The binder covers a surface of a DUF2255 family protein, from a Gammaproteobacteria bacterium, made of an exposed β-strand, neighbouring loops and parts of two helices. Aromatic and charged side chains lie around the strand. The binder has 92 residues and is mostly helical, with a short strand of its own.

Target sequence: MGGRAGGARRGTVSRVPDDWGFSDAVDTVQLETGADAYSVNVWGVAVGPHFYVASSRGGGSRWAQHIVQTPVVRLRIDDAVYPLRASRVEDEAELATVTAAYVRKYEVEQGENFVTTAWVFRLDAREGS

Starting binder: MRLLLEAAELLENSKDPEIREAARDIRKYAASGEADGREKAVKAFRRLAPLFFNNQPTSPNGKGEFSPETIKKMTEIHERFKAEDAEYKKRQ

The predicted pose of the binder on its target:
């Protein structure tokens, strides 16, 4: 479908993959949130078919507050841009699994404090994309 | 230890109190002379890194505290830290 102009401004809008394993090789990604295209460097991890990002300051980051107001985000990995929808992970087992992925990928000393302090968001394909 | 002290110097005057505290802890432990000073400095760096890397604005409407040069230096420090830590773990 090459005839339609996409909504993303920076980088090439890409189809949302079934598996984010390729992201293991990319430490820093970019997340665009909010109505005014606010963008930040963030860390992120692939777990199962999903990609996750985390606010180490919980609700204290501007981008996390944008997601609370509107969950529509754009994820950039290198030159590819993925239109996604964020939801906060509250399931304890899912949080533990994601925390382990962060420790493995980034070698952080986050342990229980990361799980209890950070807000973790799962990024999914938008409906009907 | 020199790598971690460079990170501390870059970030010890941060307006972000959590980043500032972690950076000052690195310097404190690196200078302590205690037997476990290196281990404590590494732990402080591992606390610092996610605070730094998970919230650096990249759009014009979000100008952050740190220059692109500082962000680049921290990225290089983190990559070297990961490489050194991986070598240490292989020797365990």
């Amino acid at each position: 479908m090459g005839g339609r102009a996409g909504g993303a401004r920076r980088g090439t809008v890409s189809r949302v993959p079934d598996d984010w394993g390729f992201s293991d090789a990319v430490d820093t990604v970019q997340l665009e949130t909010g109505a005014d295209a606010y963008s930040v460097n963030v860390w992120g991890v692939a777990v199962g078919p999903h990609f996750y990002v985390a606010s180490s300051r919980g609700g204290g980051s501007r981008w996390a507050q944008h997601i609370v107001q509107t969950p529509v985000v754009r994820l950039r990995i290198d030159d590819a841009v993925y239109p996604l929808r964020a939801s906060r992970v509250e399931d304890e087992a899912e949080l533990a699994t994601v925390t382990a992925a962060y420790v493995r990928k980034y070698e952080v000393e986050q342990g229980e404090n990361f799980v209890t302090t950070a807000w973790v968001f799962r990024l999914d394909a938008r409906e009907g994309s | 230890m020199r790598l971690l002290l460079e990170a501390a110097e870059l970030l010890e005057n941060s307006k972000d109190p959590e980043i500032r505290e972690a950076a000052r802890d690195i310097r404190k432990y690196a200078a302590s002379g205690e037997a476990d000073g290196r281990e404590k400095a590494v732990k402080a760096f591992r606390r610092l890194a996610p605070l730094f890397f998970n919230n650096q604005p990249t759009s014009p409407n979000g100008k952050g505290e740190f220059s692109p040069e500082t962000i680049k230096k921290m990225t290089e420090i983190h990559e070297r830290f990961k490489a050194e830590d991986a070598e240490y773990k292989k020797r365990q």

All structures and binding effects described here are computed, not measured. Each candidate is made from, and compared with, the best design so far, called the parent sequence.

The N61A variant is set against the parent sequence, and its predicted binding is inferior. The binder's loop residue N61 hydrogen-bonds to the backbone of target D36 and lies against Y38, while its own backbone bonds to target R62. Alanine yields no reliable model of the complex, suggesting that the amide helps anchor this loop.

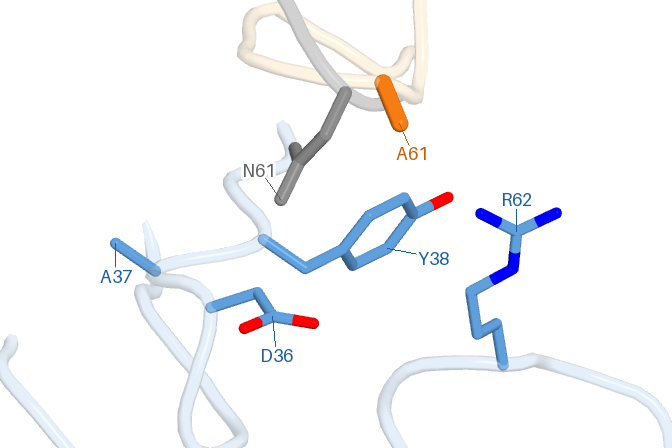
N61A beside target D36, Y38 and R62, with the old side chain gray, the new one orange and target residues blue. Here and below, any dashes link polar atoms that lie close in one sampled model; some don't hold up in repeat predictions, and the text doesn't count them.

With E18K/N55K, the binder is predicted to bind far less avidly. E18 forms a salt bridge with target R57, and N55, in the binder's strand, hydrogen-bonds to target N41 and W63. The variant cannot be placed with confidence. Two lysines near an arginine could be repelled, but their effects are not separable.

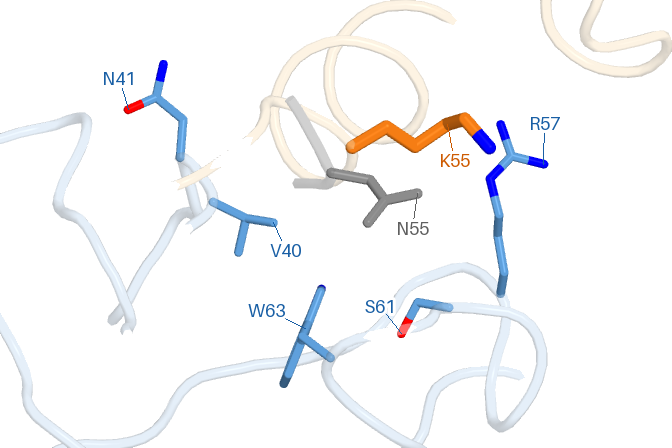
N55K, laid onto the earlier design's pose, near target N41, R57 and W63.

The modelled interface after P50F is much more stable. In the binder's third helix, proline touches target W43 and V108. Phenylalanine keeps both and reaches target S56, probably filling the space beside the tryptophan more fully. Binder K43 gains a salt bridge to target E109, while binder R46 loses its contacts with target E107, V108 and E109. P50F enters the parent sequence.

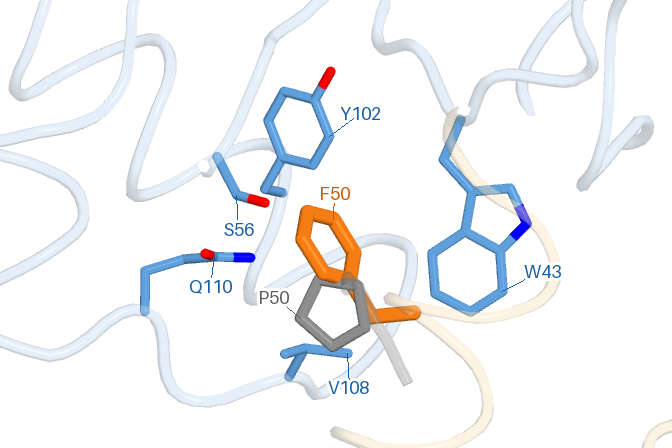
P50F among target W43, S56 and V108.

The T58I mutant is expected to bind far less avidly than the parent sequence. Binder T58 hydrogen-bonds to both the side chain and backbone of target S39. Isoleucine retains the backbone pairing and adds packing on target Q30 and V40, but it has no hydroxyl. The extra packing apparently cannot replace the lost polar bonds.

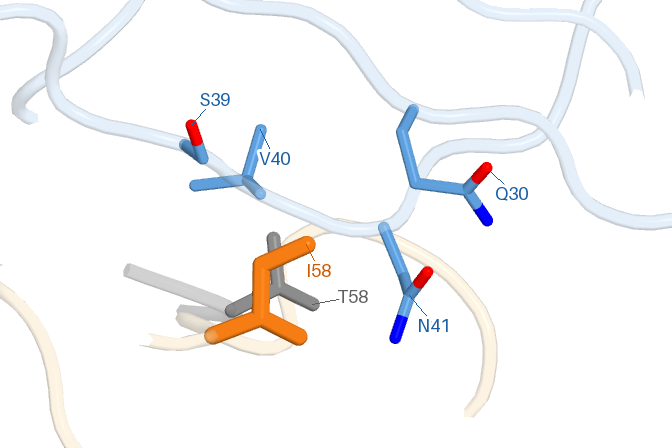
T58I beside target Q30, S39, V40 and N41.

In the prediction, P68L looks like neither a better nor a worse binder. This position in the fourth helix makes no lasting target contact with either side chain, and proline stays.

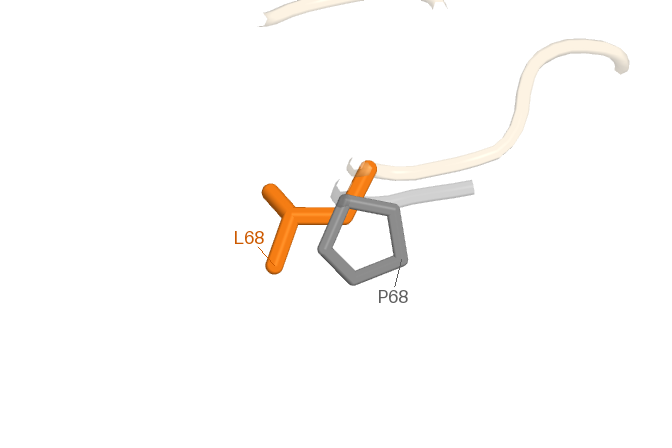
P68L, with no target residue near enough to be drawn.

Set against the parent sequence, S59T shows far inferior computed binding. The binder's loop serine rests on target Y38 and S39 and hydrogen-bonds to the S39 backbone. Threonine keeps only the S39 packing, and binder N61 also leaves Y38. The added methyl group seems to disturb a close-fitting loop.

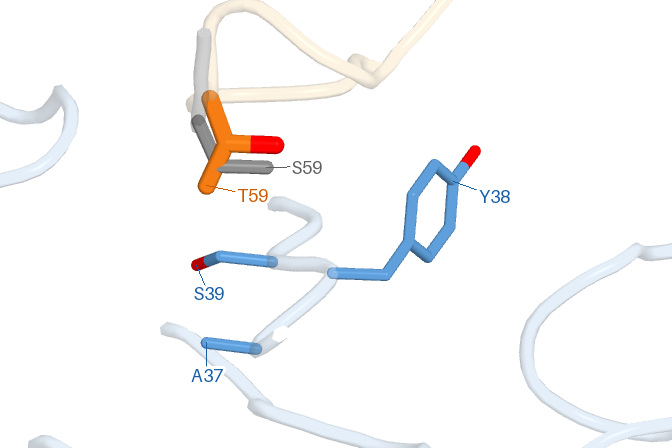
S59T next to target A37, Y38 and S39.

With N54D/G62A, the binder is expected to bind less avidly. N54 touches target V42 and hydrogen-bonds to the W43 backbone, whereas aspartate bonds to target S56 instead. A62 settles against target Y38, but binder N61 loses that ring and binder A49 loses W43. Either change could account for the decline.

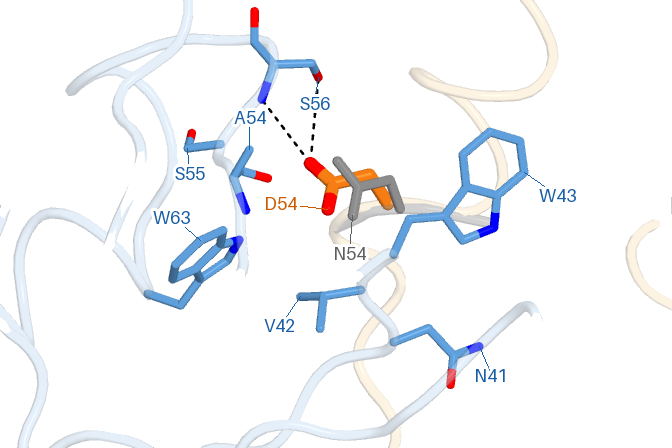
N54D among target V42, W43 and S56.

The predicted interface after E18K/P57M is far less stable. In this parent sequence E18 only grazes target R57, and lysine is similarly peripheral. Methionine lies on target Y38, as proline does, but binder T58 and S59 lose some packing along the target strand. Losing proline's rigidity may matter, as may the charge reversal.

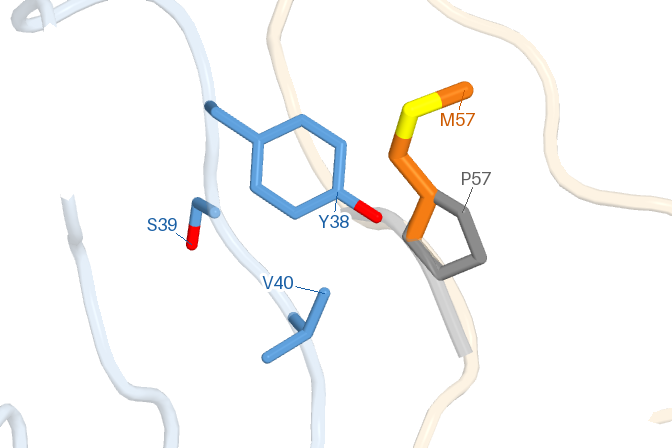
P57M beside target Y38, S39 and V40.

The N55H mutant is predicted to bind much as the parent sequence does. Histidine preserves the backbone pairing with target N41 and the hydrogen bond to W63, and adds contacts with target S55, S56 and R57. These bring no evident gain, so asparagine stays.

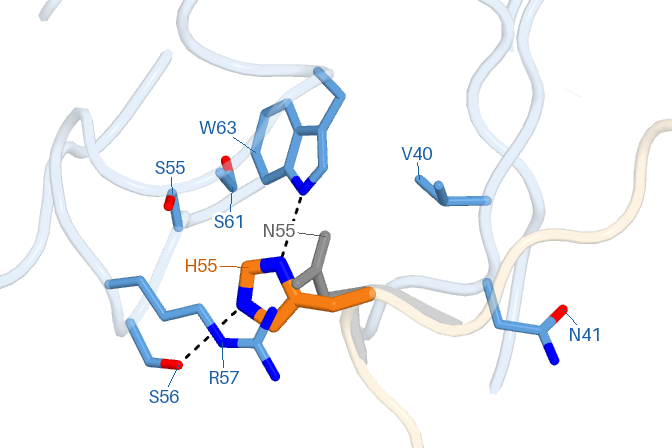
N55H near target N41, S55, S56, R57 and W63.

As modelled, F53N/H78M looks like a much worse binder. F53, in the third helix, lies against target W43; asparagine still touches it and hydrogen-bonds to target T28. H78, in the fourth helix, only brushes target D27 and W43, and methionine makes no steady contact. Reduced nonpolar cover for the tryptophan is a plausible cause, though neither change is tested alone.

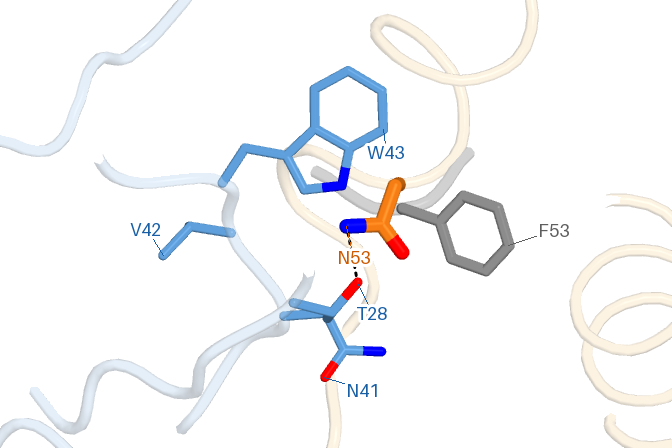
F53N beside target T28 and W43.

Compared with the parent sequence, D16S/P57A has far inferior predicted binding. Serine gives up the salt bridge from the binder's loop residue D16 to target R57. Alanine still touches target Y38 but constrains the backbone less than proline. Both losses could contribute.

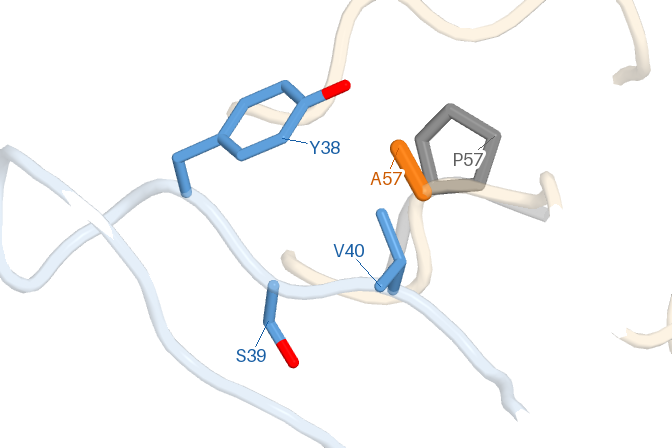
P57A against target Y38, S39 and V40.

With S59T/N61D, the binder is predicted to bind less avidly. T59 lacks the serine's hydrogen bond to target S39, and D61 makes none of the asparagine's contacts, perhaps because it is repelled by target D36. The penalty is milder than for S59T alone; T59 keeps its Y38 packing here, but the contacts do not fully explain the difference.

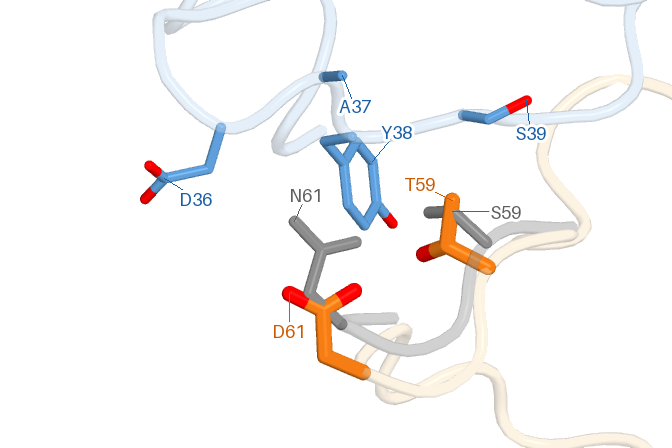
S59T/N61D near target D36, Y38 and S39.

The computed interface after N55I/T58H is far less stable, with no dependable binding arrangement. Isoleucine cannot supply the side-chain hydrogen bond to target W63, and histidine replaces the hydroxyl that engages target S39 with a bulky ring. Either could unsettle the strand pairing.

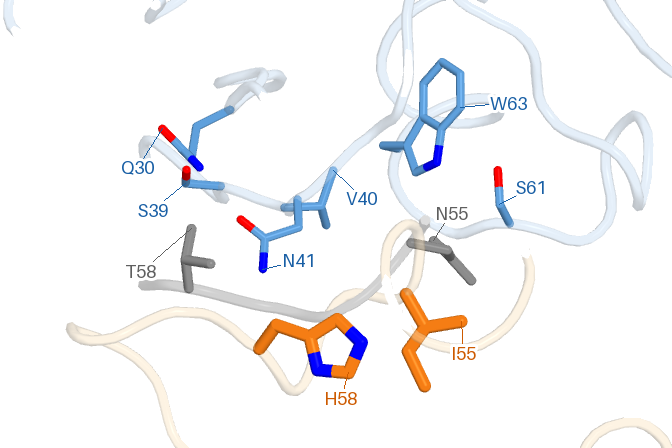
N55I/T58H, laid onto the earlier design's pose, near target S39, N41 and W63.

The F50L/H78Y mutant is expected to bind more avidly than the parent sequence. Leucine keeps target W43 but gives up S56 and V108. Where histidine hardly reaches the target, tyrosine packs against D27 and W43 and hydrogen-bonds to D27. A ring tipped with a hydroxyl suits an aromatic beside a carboxylate, although the gain belongs to the pair. Both changes are carried forward.

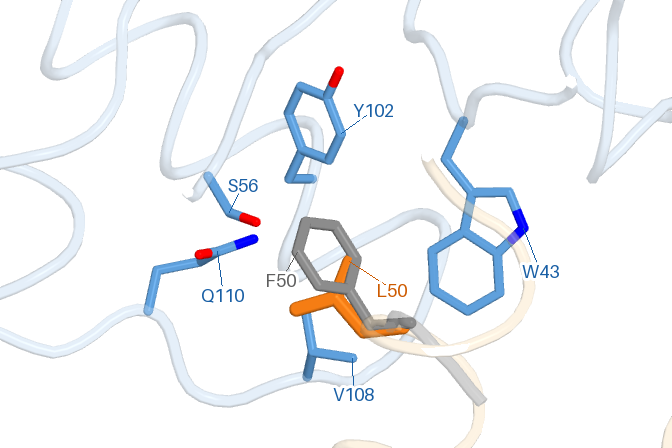
F50L among target W43, S56 and V108.

In the model, S59T/E79D looks like a much worse binder. The shorter D79, in the fourth helix, withdraws from the like charge of target D27. Any relief does not compensate, for T59 again loses the hydrogen bond to target S39 and the packing on Y38.

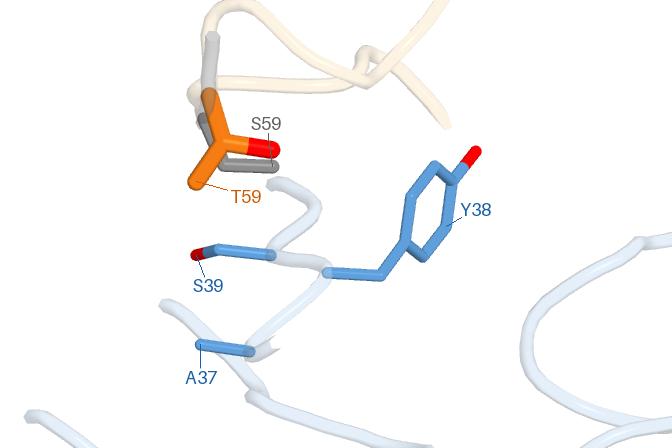
S59T, from the S59T/E79D candidate, beside target Y38 and S39.

S59T alone, set against the updated parent sequence, has far inferior predicted binding. The same serine contacts vanish, while binder T58 loses its packing on target N41 and binder N61 leaves Y38. Threonine thus seems sufficient to explain the preceding result.

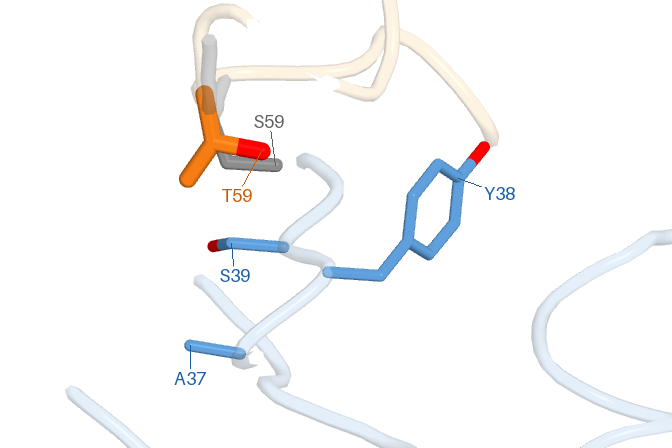
S59T alongside target A37, Y38 and S39.

With K89F, the binder is expected to bind far less avidly. K89, in the fourth helix, forms a salt bridge with target E107, and phenylalanine finds no lasting partner. The positive charge may matter all the more because binder D85 also lies near that glutamate.

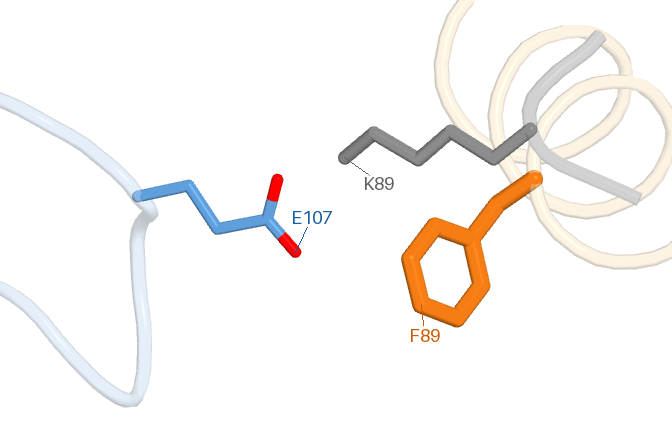
K89F near target E107.

The modelled interface after Q56L is about as stable as before. This binder strand position pairs with target N41 through its backbone, which leucine does equally well. Glutamine is retained.

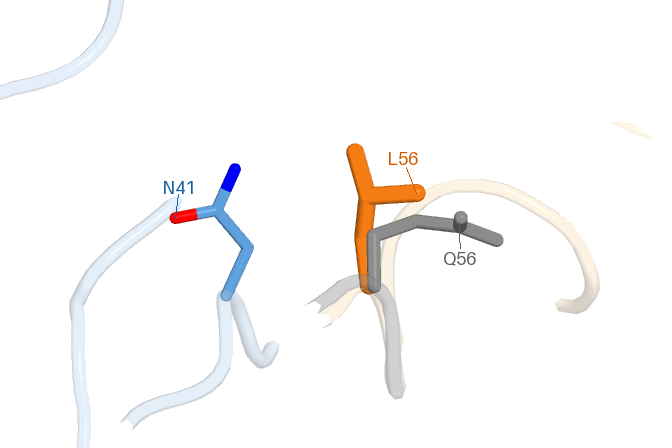
Q56L beside target N41.

The A49V mutant is predicted to bind less avidly than the parent sequence. Both side chains touch target W43 from the third helix, but with valine, binder Y78 loses its hydrogen bond to target D27. The branched side chain probably crowds the group around the tryptophan.

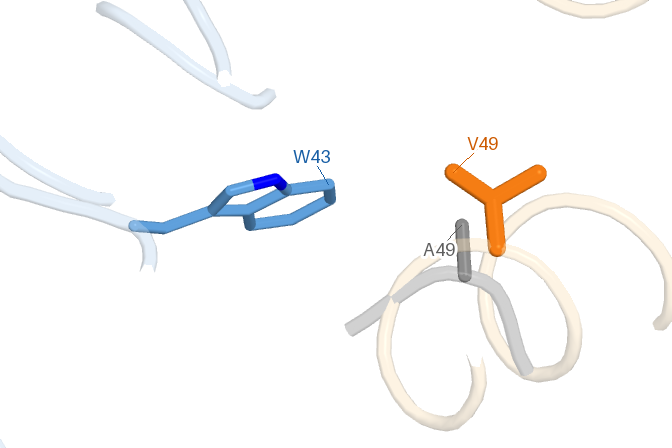
A49V against target W43.

The best design overall differs from the start by P50L/H78Y. Its predicted binding is far better, and its interface is modelled with confidence.

Final binder: MRLLLEAAELLENSKDPEIREAARDIRKYAASGEADGREKAVKAFRRLALLFFNNQPTSPNGKGEFSPETIKKMTEIYERFKAEDAEYKKRQ

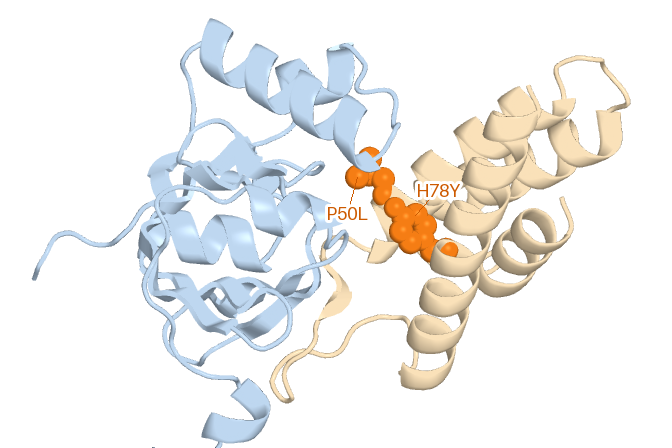
The final complex, with the target pale blue, the binder pale orange and the side chains that differ from the start as orange spheres.

The predictions favor a binder that surrounds target W43 with well-fitted side chains: a small alanine at 49, leucine or phenylalanine in place of proline at 50, and phenylalanine at 53. The best combination pairs L50 with Y78, which also hydrogen-bonds to target D27.

Along the target strand from Y38 to N41, they favor backbone pairing backed by compact polar groups, namely binder T58 and S59 at target S39, and binder N61 at the backbone of target D36. Binder position 55 accepts asparagine or histidine as a partner for target W63, and 56 tolerates leucine. N54 and P57 are worth keeping, though they are changed only in pairs.

Around the rim, the predictions favor complementary charge, most clearly binder K89 opposite target E107 and, less certainly, binder D16 opposite target R57. They disfavor branching at binder positions 49 and 59, and nonpolar replacements at 58, 61 and 89.